The binder covered a surface of the target, a DUF4783 domain-containing protein from Rubricoccaceae, where a helix and neighbouring strands present many charged side chains among a few aromatic and nonpolar ones. All structures here, and all gains, losses and unchanged results, were computed rather than measured.

Target sequence: MCAIALASVSFVASPSLAQADEALERVSRALEEGDSEGALVDAASRVEVVVFGEGGMYRQGQATHVLKDFFRRYPPSRVAFGEQSSSDDGRTAIGRYWTRDGGSPLSVRVVHRVEGRRWELVGIRIDRGAAFRPGL

Starting minibinder, 83 residues: SEEELDRAFAESDYEDEDEDDALARYFFRRLMRTDRMRRLLRASGLSLSEFYRMFREFLRKYGPPGDSEEVFRSFRRWLRAQQ

This is the structural model for those sequences.
């Protein structure tokens, strides 16, 4: 029995990790461009958006208004995601958000979940400093 | 003050819950930090909780027209038309 062949079959049957990476990249690019509609293109019917501890659960169209307000106050210059954690049906990514006005970058946490055959965006949280670091 | 805002929101909890209440609280909290919104409150003659309820009604009926600047201008125009 070839363990390599069995492992390959198992991973081929799951939702694509490449699709999860593409979903995160869409969010990352949209945040970097200040594009609120683009950031939420994969949103579930309800998506959590929290900025500096303020916000909550919104419909996709409502969430765009919260992000537009944020981008006006904190125009982006660069966004990069490094830390990710994954499970069978979810992925959390933690990144940094540099503003055009300078200073220390903000922290961003993006959460996707599998719904059917796609990765849905279910949360964006933005805060100061090292918020959202795992293991603290 | 933040305590006054929290009290105004709590006094409004008896109405139907709505996703727009969360959005209304978000924008109201942000706008009440500005002098222009506080001046509009004073000019209105309303209590803070009455002012919030008017703001919430505005957002429920029309939705936010954009960012907080656009929300303020549209709300001010609408409020003046109610009086």
């Amino acid at each position: 029995m070839c363990a390599i062949a069995l492992a390959s079959v198992s991973f081929v049957a799951s939702p694509s990790l490449a699709q999860a990476d593409e979903a995160l990249e869409r969010v990352s690019r949209a945040l970097e461009e200040g594009d609120s509609e683009g950031a939420l293109v994969d949103a579930a019917s309800r998506v959590e958006v929290v900025v500096f501890g303020e916000g909550g659960m919104y419909r996709q169209g409502q969430a765009t208004h919260v992000l537009k307000d944020f981008f006006r106050r904190y125009p982006p210059s660069r966004v990069a995601f490094g830390e990710q954690s994954s499970s069978d049906d979810g992925r959390t990514a933690i990144g940094r958000y540099w503003t055009r006005d300078g200073g220390s970058p903000l922290s961003v946490r993006v959460v996707h979940r599998v719904e059917g055959r796609r990765w849905e965006l279910v949360g964006i949280r933005i805060d100061r400093g090292a918020a959202f670091r795992p293991g603290l | 003050s933040e305590e006054e805002l929290d009290r105004a929101f709590a006094e409004s909890d008896y109405e139907d819950e709505d996703e727009d209440d969360a959005l209304a609280r978000y924008f109201f909290r942000r706008l009440m930090r500005t002098d222009r919104m506080r001046r509009l409150l004073r000019a209105s003659g309303l209590s803070l909780s009455e002012f919030y309820r008017m703001f919430r009604e505005f957002l429920r009926k029309y939705g936010p027209p954009g960012d907080s600047e656009e929300v303020f201008r549209s709300f001010r125009r609408w409020l003046r038309a109610q009086q």

The binder's second helix lay across target strand residues R46, E54, Y58 and R59 and the target helix from Q62 to R73. A binder loop and the start of its fifth helix also met that target helix. Each design made one swap in the parent sequence, the best sequence up to that point.

F27->H, in the binder's second helix, gave a predicted loss. The phenyl ring had rested against target H65 and D69, and with histidine the binder could not be placed reliably. The smaller, more polar ring probably made a poorer packing surface.

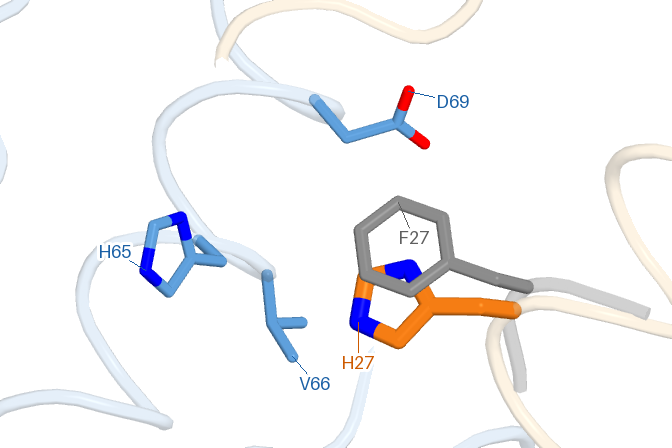
F27->H, with the old side chain in gray, the new one in orange, and target H65, V66 and D69 in blue. Here and below, any dashes link polar atoms that lie close in one sampled model; a bond that most other predictions lack is treated as absent in the text.

L23->V, one helical turn earlier, left the prediction essentially unchanged. Valine lay against target Q62 as leucine had, suggesting that a shorter aliphatic side chain could serve this contact. The parent sequence kept leucine.

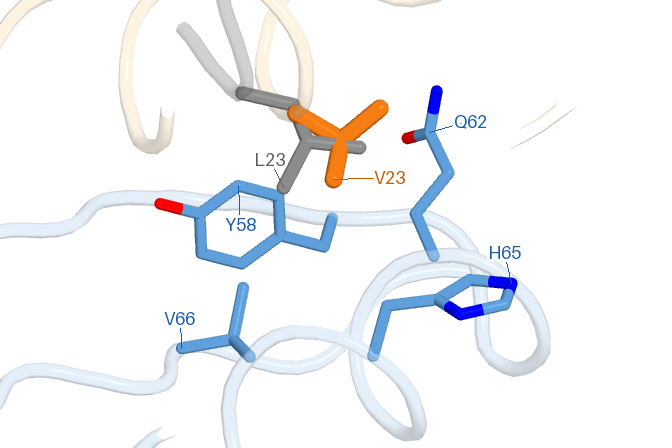
L23->V beside target Y58, Q62, H65 and V66.

A predicted loss followed D20->L, also in the second helix. Aspartate had formed a salt bridge with target R59, which uncharged leucine cannot make, and no dependable binding arrangement emerged. Either the missing charge or the added nonpolar bulk could have been responsible.

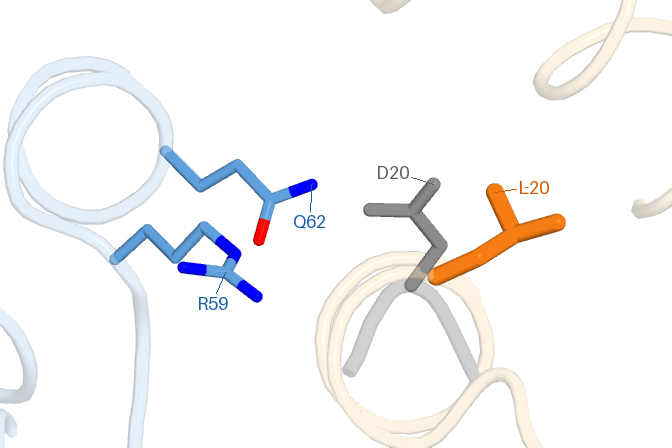
D20->L near target R59 and Q62.

E69->M, in the binder's fifth helix, was predicted to be neutral. The glutamate had only grazed target R72, whereas methionine settled against it. That packing brought no evident advantage, and the swap was not kept.

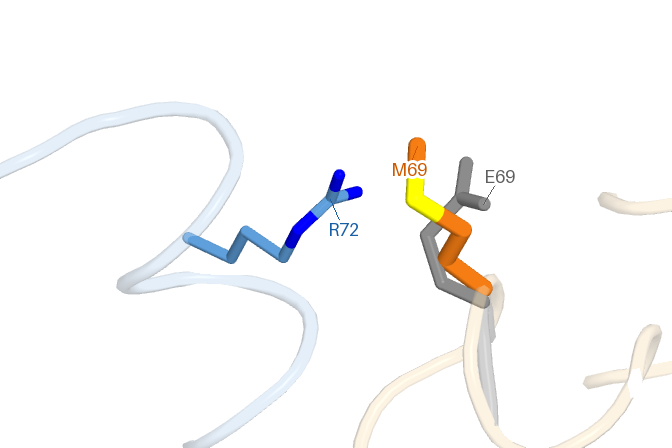
Binder E69->M next to target R72.

D20->Y produced a predicted loss. A large aromatic ring replaced the carboxylate that had paired with target R59, and the binder's position became uncertain. Tyrosine's hydroxyl was apparently no substitute for a compact acid.

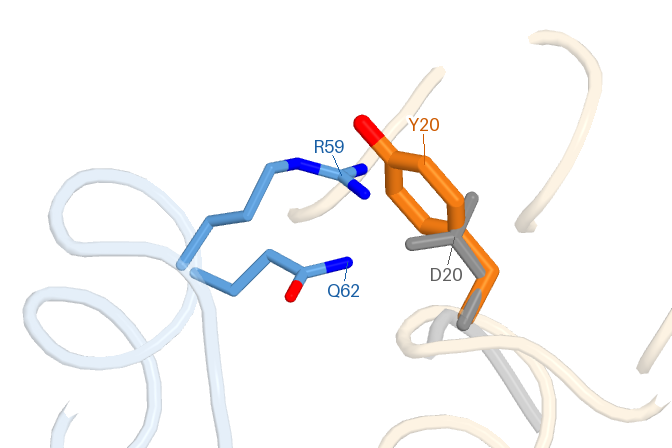
D20->Y overlaid on the parent pose, with target R59 and Q62.

The design with D20->W came out as a predicted loss too. Tryptophan removed the charge facing target R59 and added still more bulk, leaving no trustworthy model of the complex. Larger, more hydrophobic residues seemed ill suited to this polar spot.

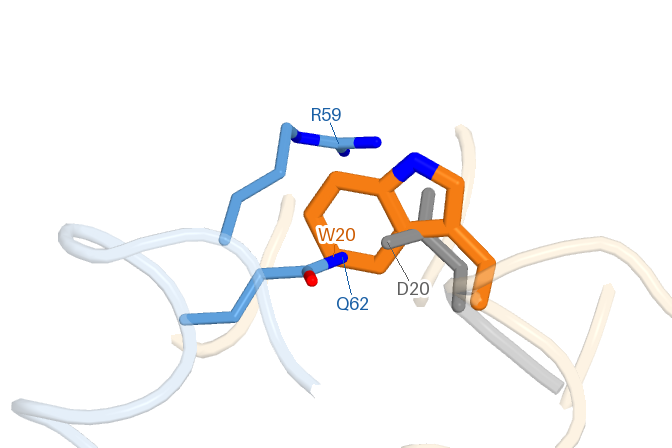
D20->W overlaid on the parent pose, with target R59 and Q62.

E19->Y, at the adjacent binder position, made little predicted difference. Glutamate had formed salt bridges with target R46 and R59, while tyrosine found no lasting partner. Those bridges therefore looked dispensable in this parent sequence, although glutamate was retained.

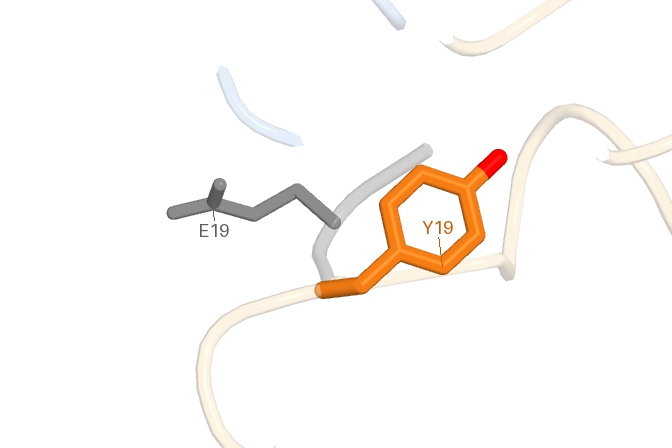
E19->Y, with the old binder laid onto the new pose.

With Y26->L, in the second helix, the result was a predicted loss. Tyrosine had leaned on target V66 and D69 and hydrogen-bonded to the latter. The leucine design had no well-defined placement, perhaps because leucine lacks both the ring's reach and its hydroxyl.

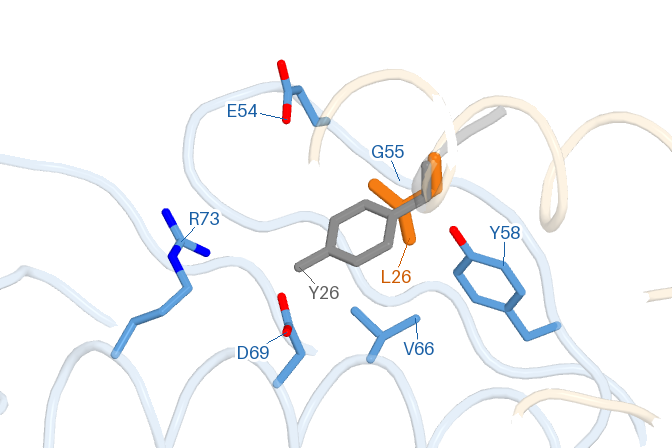
Y26->L overlaid on the parent pose, near target E54, V66, D69 and R73.

D20->S brought neither a predicted gain nor a loss. Serine gave up the salt bridge to target R59 and only brushed target Q62. Since a small polar residue was tolerated, the earlier losses here probably reflected bulk or hydrophobicity more than charge alone. Aspartate stayed in the parent sequence.

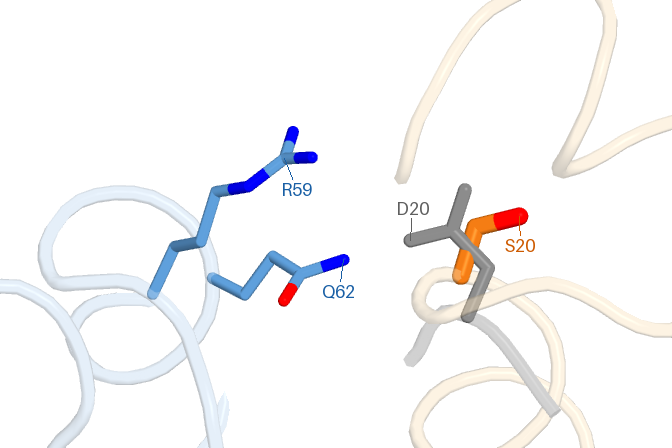
D20->S beside target R59 and Q62.

F27->V led to a predicted loss. Without the ring that had covered target H65 and D69, the binder found no convincing position. Valine is hydrophobic but short, so nonpolar character alone seemed insufficient here.

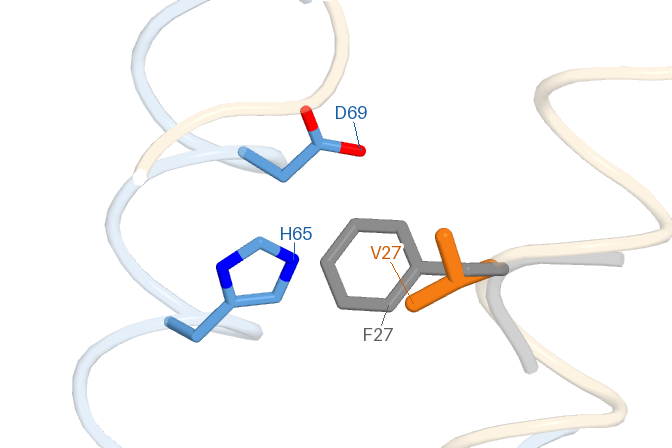
F27->V near target H65 and D69.

Y26->F registered as a predicted loss. The swap removed only the hydroxyl, and with it the means to hydrogen-bond to target D69, yet the modelled complex became unreliable. Together with the leucine result, this pointed to tyrosine's polar tip as an important feature.

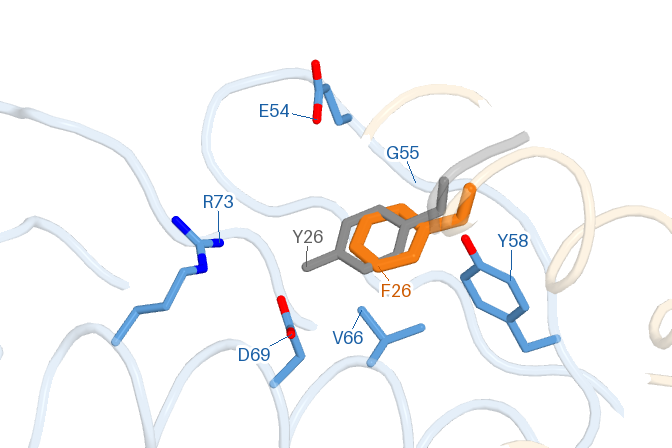
Y26->F among target E54, Y58, V66, D69 and R73.

For F27->N, the prediction was a loss. A small polar amide replaced the ring against target H65 and D69, and the binding geometry was left unresolved. Like histidine and valine, asparagine presumably could not supply a broad nonpolar face.

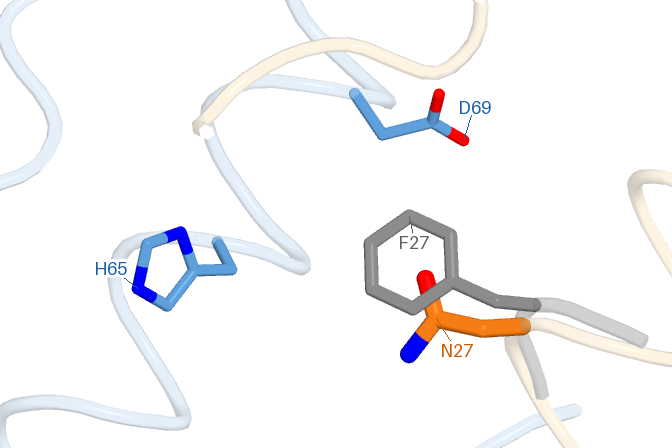
F27->N overlaid on the parent pose, with target H65 and D69.

P65->A, in the binder loop, gave a large predicted gain. Proline had made no persistent target contact, and alanine itself only skimmed target H65. Elsewhere, the backbone of binder G66 acquired a hydrogen bond to target H65 and binder E19 came against target Y58, though binder D67 drew near the like-charged target D69. Removing proline's backbone constraint may have let the loop fit the target helix better. This design became the parent sequence.

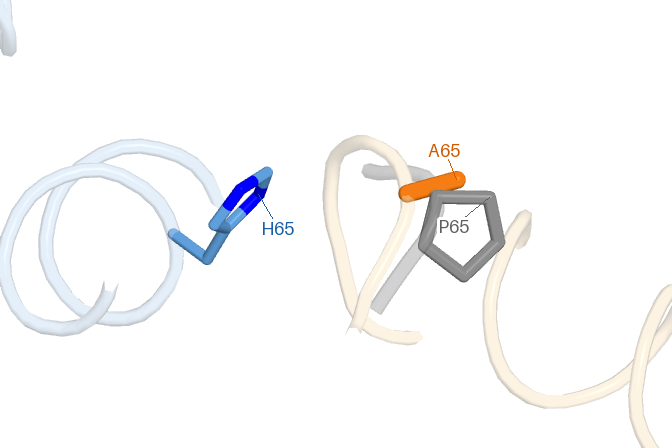
Binder P65->A next to target H65.

A large predicted loss came with P64->F, at the preceding loop position. Both proline and phenylalanine sat against target H65, so the contacts did not explain the result. This proline may have held a useful loop shape, and it was kept.

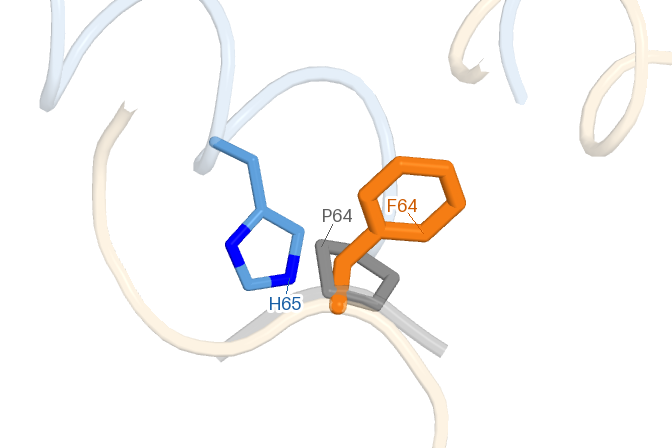
Binder P64->F beside target H65.

G66->N, in the same loop, caused a large predicted loss. Glycine's backbone hydrogen bond to target H65 gave way to packing and a hydrogen bond with target K68, plus a backbone-to-backbone bond with target D69. Contacts along the second helix shifted too: binder E19 left target Y58 as A22 met it, binder L23 reached target H65, and binder D20 traded its hydrogen bond to target Q62 for one involving backbone. The new contacts did not compensate, possibly because the favored arrangement depended on glycine's backbone freedom.

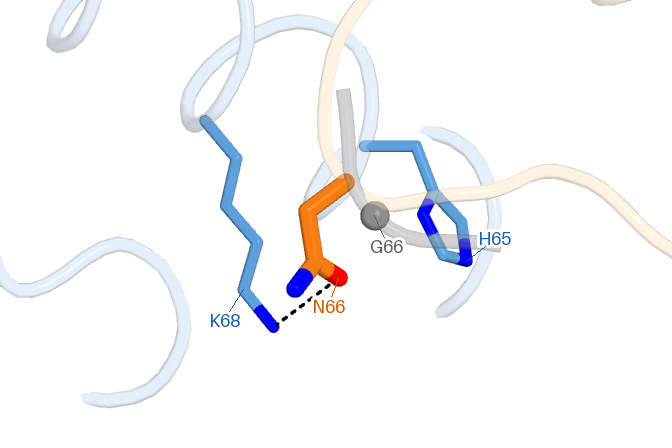
Binder G66->N near target H65 and K68.

R30->Q, in the second helix, yielded a predicted gain. Arginine had paired with target D69 in the starting design, but in the current parent sequence it lay against target R73, putting positive charges together. Glutamine instead hydrogen-bonded to target E54. Relief of repulsion and the new bond plausibly both helped, and the swap was carried forward alongside A65.

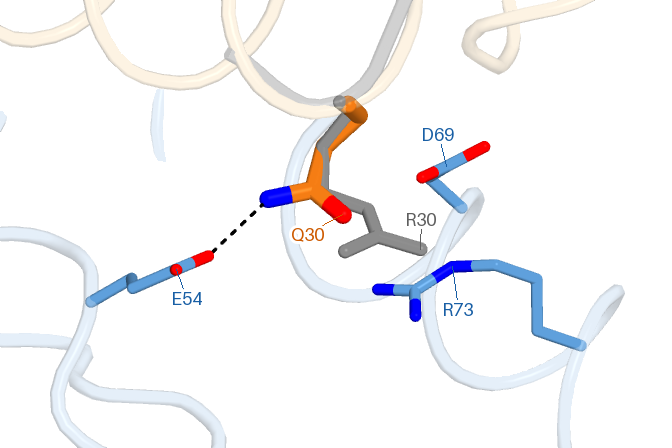
R30->Q among target E54, D69 and R73.

Repeated in this new parent sequence, F27->N gave a large predicted loss. The ring's packing against target H65 and D69 was removed, and again the binder could not be positioned with confidence. The improvements elsewhere had apparently not reduced the need for phenylalanine.

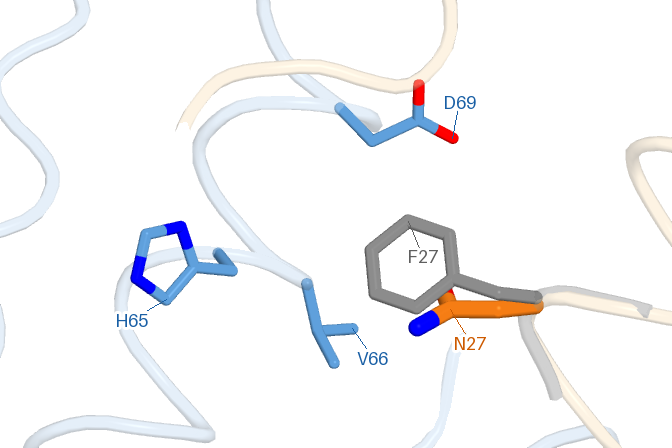
F27->N overlaid on the parent pose, with target H65, V66 and D69.

D20->S, also repeated in the new parent sequence, showed a large predicted loss. Aspartate now held both a salt bridge to target R59 and a hydrogen bond to target Q62, while serine scarcely reached Q62. A formerly neutral swap had become costly, perhaps because aspartate did more in the adjusted interface.

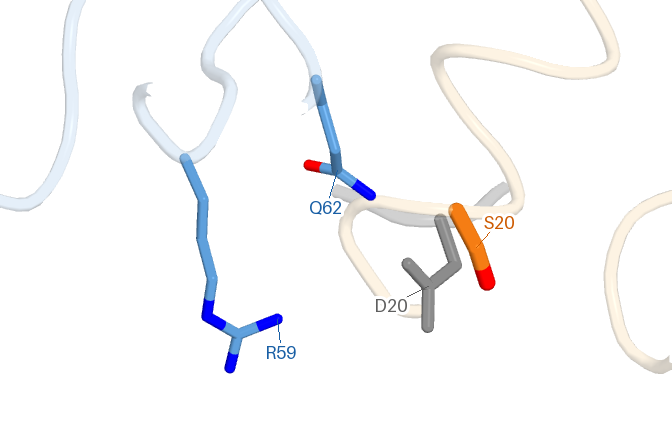
D20->S near target R59 and Q62.

The best design combined P65->A and R30->Q, a large predicted gain over the start, with a confidently modelled interface.

Final sequence: SEEELDRAFAESDYEDEDEDDALARYFFRQLMRTDRMRRLLRASGLSLSEFYRMFREFLRKYGPAGDSEEVFRSFRRWLRAQQ

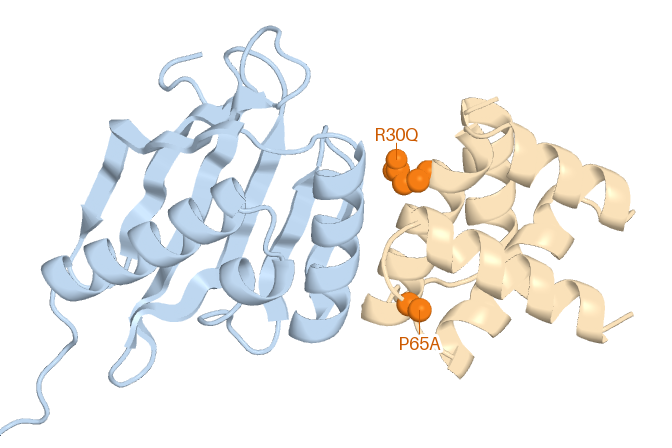
The final complex, with the target in pale blue, the binder in pale orange and the side chains that differ from the start as orange spheres.

Against this target, the predictions favored a binder helix carrying phenylalanine at 27 against target H65 and D69, and tyrosine at 26, which in the final model touched target E54 and V66 and hydrogen-bonded to target R73. They also favored a compact acid at binder position 20, facing target R59 and Q62, and a neutral hydrogen-bonding side chain at 30, facing target E54. In the binder loop, the preferred run was P64, A65 and G66 beside target H65. Binder D67 and S68 engaged target D69 and R72, and binder R33 paired with target E54, but these positions were never varied. Binder positions 19, 23 and 69 each tolerated the swap tried in the starting sequence. The predictions argued against bulky hydrophobic residues at 20, losing the hydroxyl at 26, smaller or more polar residues at 27, a positive charge at 30 beside target R73, and proline at 65.